The starting design is a 63-residue minibinder with three helices, modelled against a Toprim domain-containing protein from a Candidatus Woesearchaeota archaeon.

Target: MHHQDYELLLSFLEKIKEEKTLIIVEGKKDKRALELRGIDINQIVLLGKPLFLVVEEIVQKIDEEHLPKRVVLLTDLDVEGRKLYSTLCQDLNTHGIQINNELRNFLSKNTKLKQIEGLTSYLSTLQH

Starting binder: NIFELTYEFIQQLTDEELEEFEDIQLDMIEMYVNQGNDEMADITLIMFFMTARLRRRRRRARQ

Modelled complex:
């Protein structure tokens, strides 16, 4: 990964905080990680209920708080079925809400296999 | 590239080890935030999402 890709991600996270854009996550650990990095708990929407209820929560929050009609998707719905992702997109689009996939796509980037004694050393420094 | 190394490392872990690594990464994010080390906090955040994504893909593939 290049330095530019890392800086682009940082600017994206900052934009989410500034714009108060909603972000959809799959689990409580994801929510905790984002909270630790300064994302407002009210911007985080958990998947953990039927998709129509997730959509209703998003629509209600955007309307009540006058938020941007955009949501950031951080979960990977492609494996369980492109139907879930397609359904979510369709339902949100019916309410004029767009899904931003930039962060998810960044996390999905293929990486070439590399020889790796460096990772063990790096992780040792992180435990300090 | 640290993210390529991370991906290779987490591929070797069991599902239980992935869950434990996620917890370690959350602790590391908190540590780096408390130190004011935003760069390492953000790097660790990305590594956490890579780890969580792999664990979820494996779980779905078995179902």
């Amino acid at each position: 990964m290049h330095h530019q890709d890392y800086e682009l991600l940082l600017s994206f996270l900052e934009k989410i905080k500034e714009e108060k854009t909603l972000i959809i996550v799959e689990g409580k650990k994801d929510k905790r990680a984002l909270e630790l990095r300064g994302i407002d708990i009210n911007q985080i929407v958990l998947l953990g209920k039927p998709l129509f209820l997730v959509v209703e929560e998003i629509v209600q929050k955007i309307d009540e708080e006058h938020l941007p009609k955009r949501v950031v998707l951080l979960t990977d719905l492609d494996v369980e079925g492109r139907k879930l992702y397609s359904t979510l997109c369709q339902d949100l689009n019916t309410h004029g809400i767009q899904i931003n996939n930039e962060l998810r796509n960044f996390l999905s980037k293929n990486t070439k296999l590399k020889q790796i004694e460096g990772l063990t050393s790096y992780l040792s420094t992180l435990q300090h | 590239n640290i993210f390529e190394l991370t991906y290779e490392f987490i591929q070797q872990l069991t599902d239980e080890e992935l869950e434990e690594f996620e917890d370690i990464q959350l602790d590391m994010i908190e540590m780096y935030v408390n130190q004011g080390n935003d760069e390492m906090a953000d790097i660790t955040l990305i590594m956490f999402f890579m780890t969580a994504r792999l664990r979820r893909r494996r779980r779905r593939a078995r179902q």

Helix 3 makes most of the contacts. Its Leu45, Phe48 and Phe49 cover a largely hydrophobic patch around target Ala33, Leu34, Leu74 and Leu107, and its arginines reach target Glu26, Asp30, Asp76 and Glu80. Helix 2 pairs Glu22 and Asp23 with target Lys29, while helix 1 rests near the target's C-terminus.

Every structure and outcome here is computed, with no experiment to confirm it. Each round mutates the baseline, the best binder so far.

## Round 1

With Glu19 to Asp, Leu45 to Ala, Phe49 to Ile and Arg57 to Lys, the binder is predicted to engage the target less strongly than the baseline. Ala45 loses target Ala33, Ile49 only grazes target Leu74 and Leu107, and Lys57 drops the salt bridge to target Asp76. The pose shifts, and these losses probably outweigh Asp19's new bridge to target Lys29.

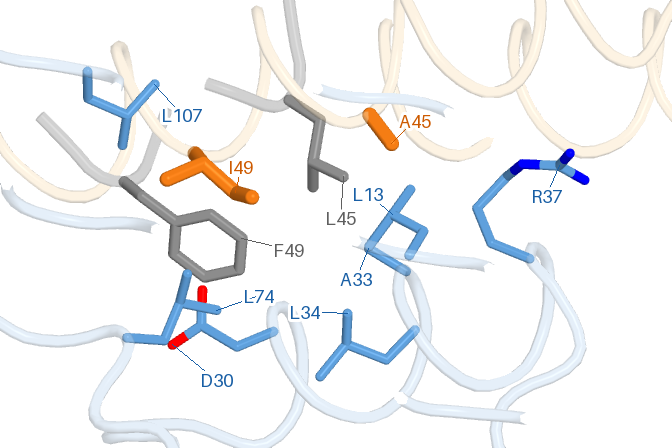
Phe49 to Ile and Leu45 to Ala near target Ala33, Leu74 and Leu107, with old side chains gray, new ones orange and target residues blue. The close-ups each come from a single predicted structure, whose polar contacts are dashed; a bond that most other predictions lack is treated as absent in the text.

## Round 2

Under Leu5 to Glu and Asp42 to Leu, predicted binding is far worse. No reliable pose emerges. Leu5 had lain against target Ile116 and Leu119, an unwelcoming place for a charge, and Asp42 had bridged to target Arg37. Either change could be responsible.

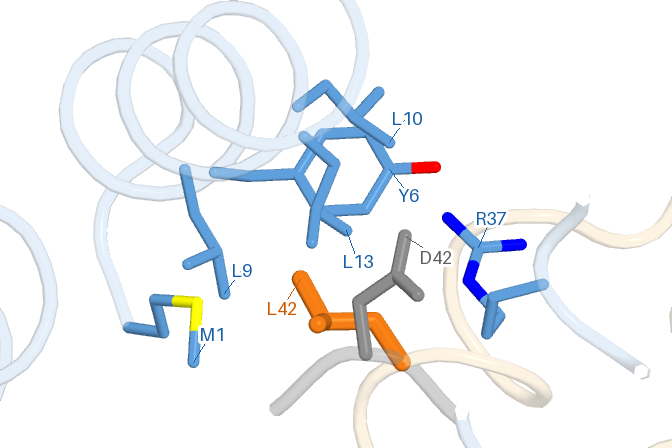
Asp42 to Leu near target Tyr6, Leu10 and Arg37.

## Round 3

Asn1 to Asp and Leu45 to Phe together enhance predicted affinity. Phe45 keeps leucine's contacts with target Ala33 and Arg37 and adds target Leu34 and Leu107. Asp1 has no lasting partner, so fuller coverage of the hydrophobic patch is the likelier explanation. This becomes the baseline.

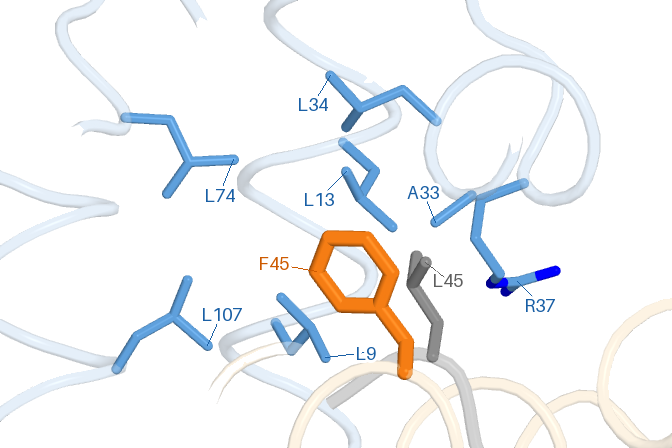
Leu45 to Phe among target Ala33, Leu34, Arg37 and Leu107.

## Round 4

Swap Asp23 to Asn and Phe45 to Ser, and the modelled binder ends up much weaker. The salt bridge to target Lys29 becomes a hydrogen bond, and small, polar Ser45 touches only target Arg37, giving up the hydrophobic patch. Both plausibly contribute.

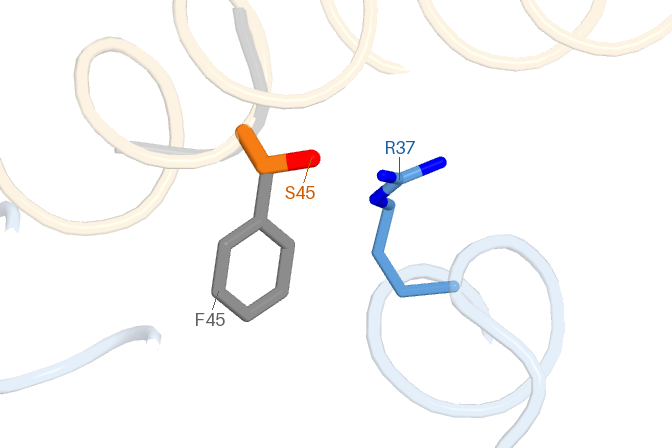
Phe45 to Ser beside target Arg37, with the old binder laid onto the new pose.

## Round 5

The binder bearing Phe3 to Leu and Met28 to Tyr is expected to stick about as well as the baseline, which stays. Position 3 lets go of target Met1 and Asn110, and position 28 leaves target Leu126, suggesting these contacts matter little.

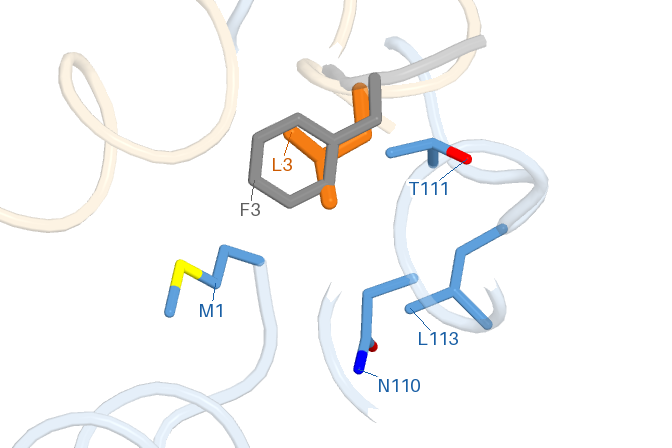
Phe3 to Leu near target Met1 and Asn110.

## Round 6

The mutations are Glu22 to Arg, Asp23 to Glu, Asp42 to Arg and Arg56 to Glu. What follows is a large predicted impairment, with no dependable pose. The charge reversals would put arginines by target Lys29 and Arg37, and a glutamate by target Glu26 and Asp30, probably turning attraction into repulsion.

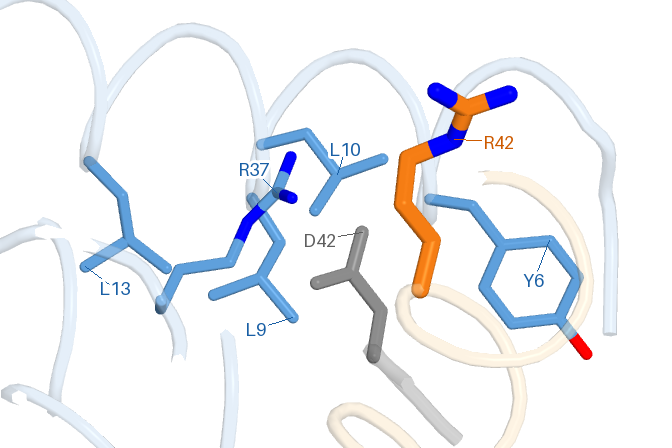
Asp42 to Arg near target Tyr6, Leu9 and Arg37.

## Round 7

The variant with Asp1 to Glu and Asp23 to Tyr engages the target far less strongly in the model. Tyr23 leans on target Lys29 but cannot pair with its charge, and Glu1 merely brushes the target. Binder Glu19 picks up a bridge to that lysine, apparently without compensating.

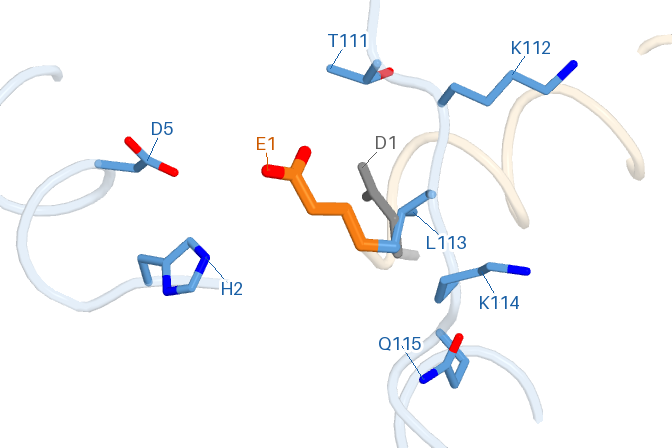
Asp1 to Glu near target His2, Leu113 and Lys114.

## Round 8

Under Tyr7 to Trp and Ile29 to Leu, computed binding is worse. Leu29 adds target Ala33 to its contact with target Leu36, but Trp7 loses target Leu113. Binder Asp38 and Ala41 also disengage from target Arg37. The contacts don't single out a cause.

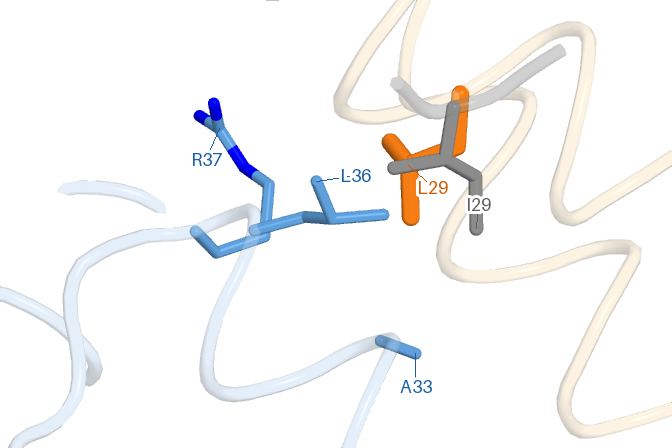
Ile29 to Leu beside target Ala33 and Leu36.

## Round 9

Tyr32 to Phe and Arg56 to Tyr are roughly neutral for predicted affinity, so the baseline holds. Position 32 hardly touches the target either way. Tyr56 gives up salt bridges to target Glu26 and Asp30 but lies against both and hydrogen-bonds to the aspartate, which may make up the difference.

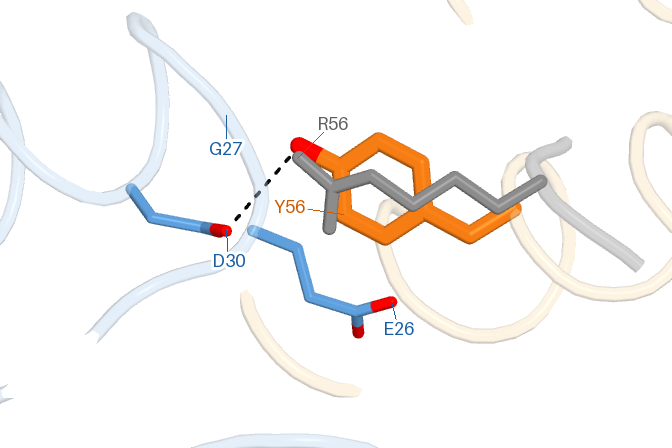
Arg56 to Tyr beside target Glu26 and Asp30.

## Round 10

Swap Phe49 to Met and Met50 to Tyr, and the result is a weaker predicted binder. Met49 still reaches target Leu74 and Leu107, while Tyr50 trades target Thr111 for target Met1 and Leu107. The pose moves and helix 1 loses contacts, perhaps to accommodate the bulkier tyrosine.

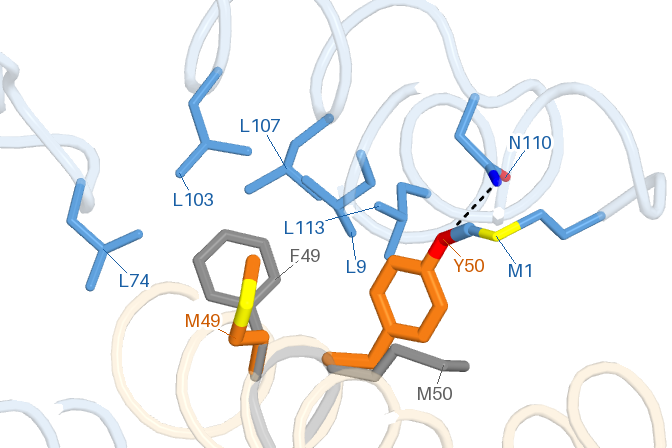
Phe49 to Met and Met50 to Tyr near target Met1, Leu74 and Leu107, with the old binder laid onto the new pose.

## Round 11

The binder bearing Phe45 to Lys and Phe49 to Val is predicted to stick far worse, and its placement is uncertain. Lysine would bring a positive charge to the hydrophobic patch beside target Arg37, and valine is probably too short to replace the ring against target Leu74 and Leu107.

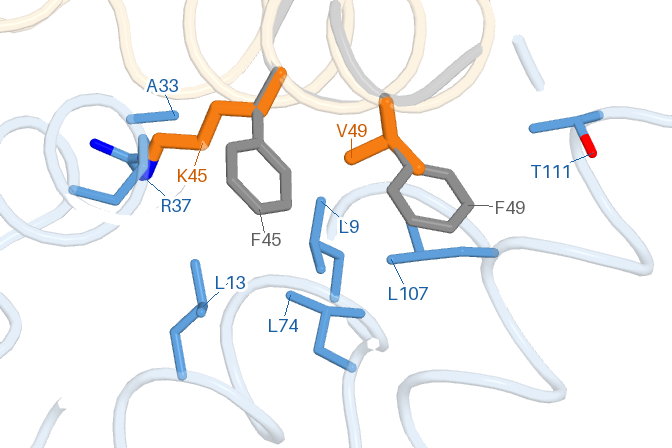
Phe45 to Lys and Phe49 to Val near target Arg37, Leu74 and Leu107, with the variant laid onto the earlier pose.

## Round 12

The mutations are Asp1 to Asn, Asp38 to Glu, Asp42 to Leu and Ile46 to Val. Predicted binding improves, making this the baseline. Leu42 gives up a salt bridge but nestles against target Tyr6, Leu9, Leu10 and Arg37, while Glu38 keeps a negative charge on that arginine. Val46 retains only target Leu107, and Asn1 makes little contact. Since Leu42 is accommodated here, suspicion for round 2 shifts toward Glu5, though the background differs.

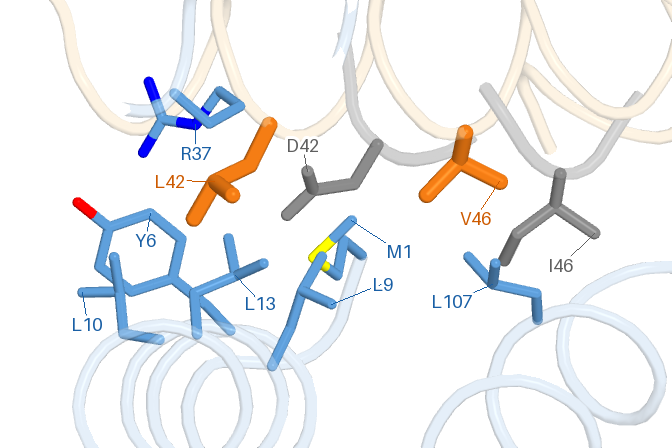
Asp42 to Leu and Ile46 to Val near target Tyr6, Leu9, Leu10, Arg37 and Leu107.

## Round 13

With Glu39 to Ile and Leu42 to Asp, the binder is expected to engage less strongly. Ile39 stays on target Tyr6. Asp42 regains its bridge to target Arg37 and hydrogen-bonds to the tyrosine, but loses target Leu10. Alongside round 12, this suggests the pocket prefers a hydrophobic side chain, though neither round isolates it.

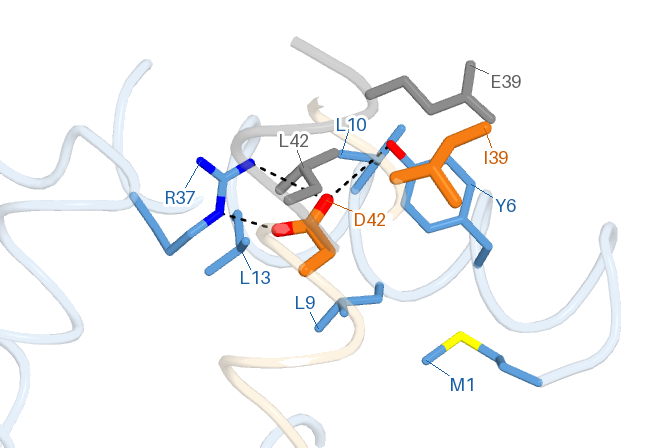
Leu42 to Asp and Glu39 to Ile near target Tyr6, Leu10 and Arg37.

## Round 14

Under Ala41 to Ser and Arg59 to Ala, modelled binding is better, and both are carried forward. Ala41 only skimmed target Arg37, whereas serine's hydroxyl hydrogen-bonds to it. Position 59 has no steady contact before or after, so the new bond is the more evident explanation.

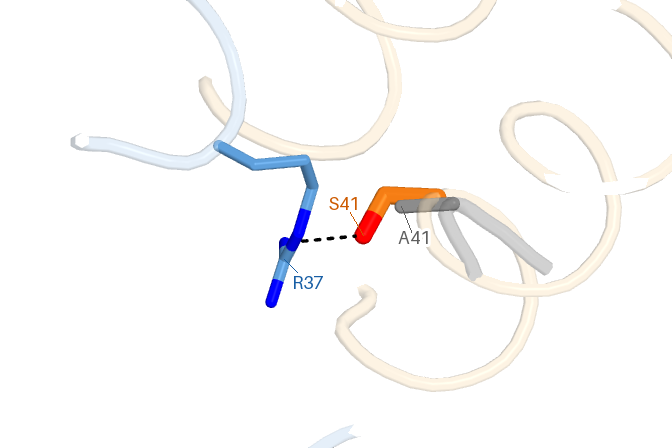
Ala41 to Ser beside target Arg37.

## Round 15

Tyr7 to Lys and Phe48 to Met reduce predicted affinity. Lys7 scarcely reaches target Thr111. Met48 keeps target Lys29 and Ala33 but loses target Asp30, and binder Glu22 loses its bridge to the lysine. A broad ring may suit this surface better than a flexible chain.

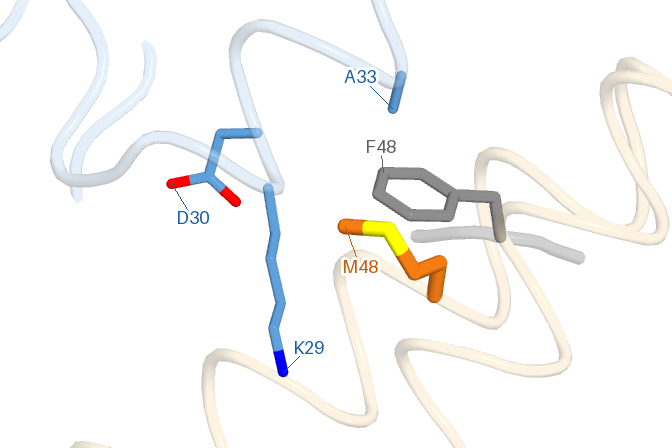
Phe48 to Met beside target Lys29, Asp30 and Ala33.

## Round 16

Swap Asn1 to Asp and Glu39 to Lys, and predicted binding stays much like that of the baseline, which is kept. Asp1 settles against target Lys114. Position 39 touches target Tyr6 with either charge, suggesting that the sign matters little there.

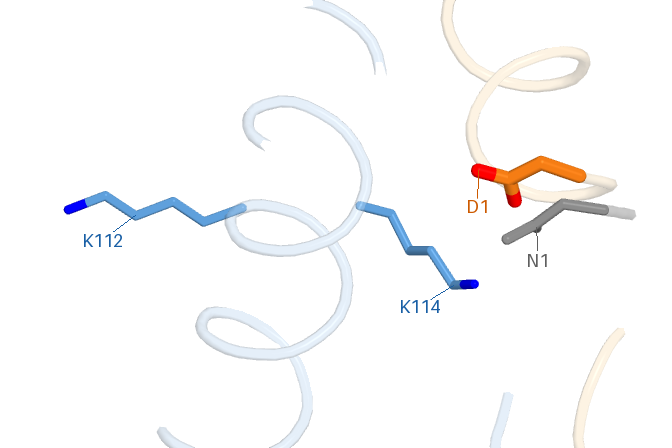
Asn1 to Asp near target Lys112 and Lys114.

## Round 17

The binder bearing Tyr7 to Phe and Phe45 to Leu is expected to stick about as well as the baseline, which again stands. Phe7 finds target Ile116. Leu45 loses target Leu34, but binder Phe49 picks it up, so the neighbors seem able to share the patch.

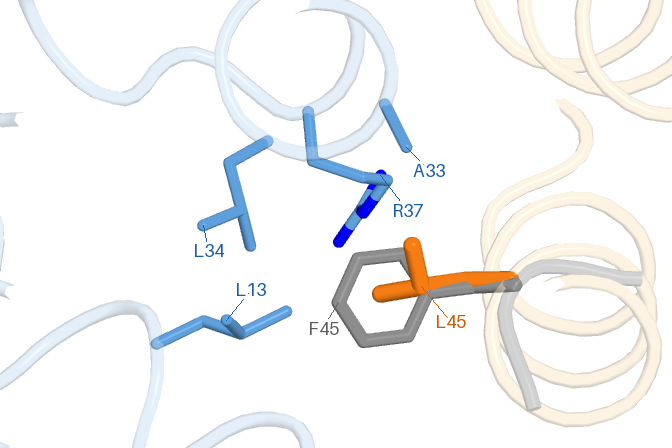
Phe45 to Leu near target Ala33, Leu34 and Arg37.

## What the target wants

The best design comes from round 14, with a confidently modelled interface and far better predicted binding than the start. It carries Asp38 to Glu, Ala41 to Ser, Asp42 to Leu, Leu45 to Phe, Ile46 to Val and Arg59 to Ala.

Final binder: NIFELTYEFIQQLTDEELEEFEDIQLDMIEMYVNQGNEEMSLITFVMFFMTARLRRRRARARQ

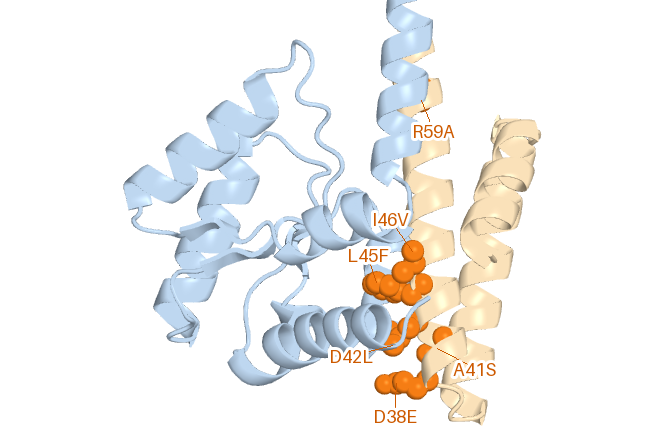
The final complex, with the target pale blue, the binder pale orange and side chains that differ from the start as orange spheres.

Mutations always came in groups, so single-position preferences are inferences. The predictions favor a hydrophobic stripe along binder helix 3: leucine at 42 against target Tyr6, Leu9 and Leu10, phenylalanine or leucine at 45 over target Ala33, and phenylalanines at 48 and 49, the latter reaching target Leu74 and Leu107.

Around that stripe, they favor complementary polar groups. Binder Glu22 and Asp23 meet target Lys29, Glu38 and Ser41 meet target Arg37, and Arg53, Arg57 and Arg60 face target Asp76. Binder position 56 accepts arginine or tyrosine against target Glu26 and Asp30, while positions 1, 3, 28, 32 and 39 appear forgiving.

The predictions argue against small or charged residues at binder position 45, replacing the rings at 48 and 49, removing the negative charge at 23, and placing like charges opposite the target's charged residues.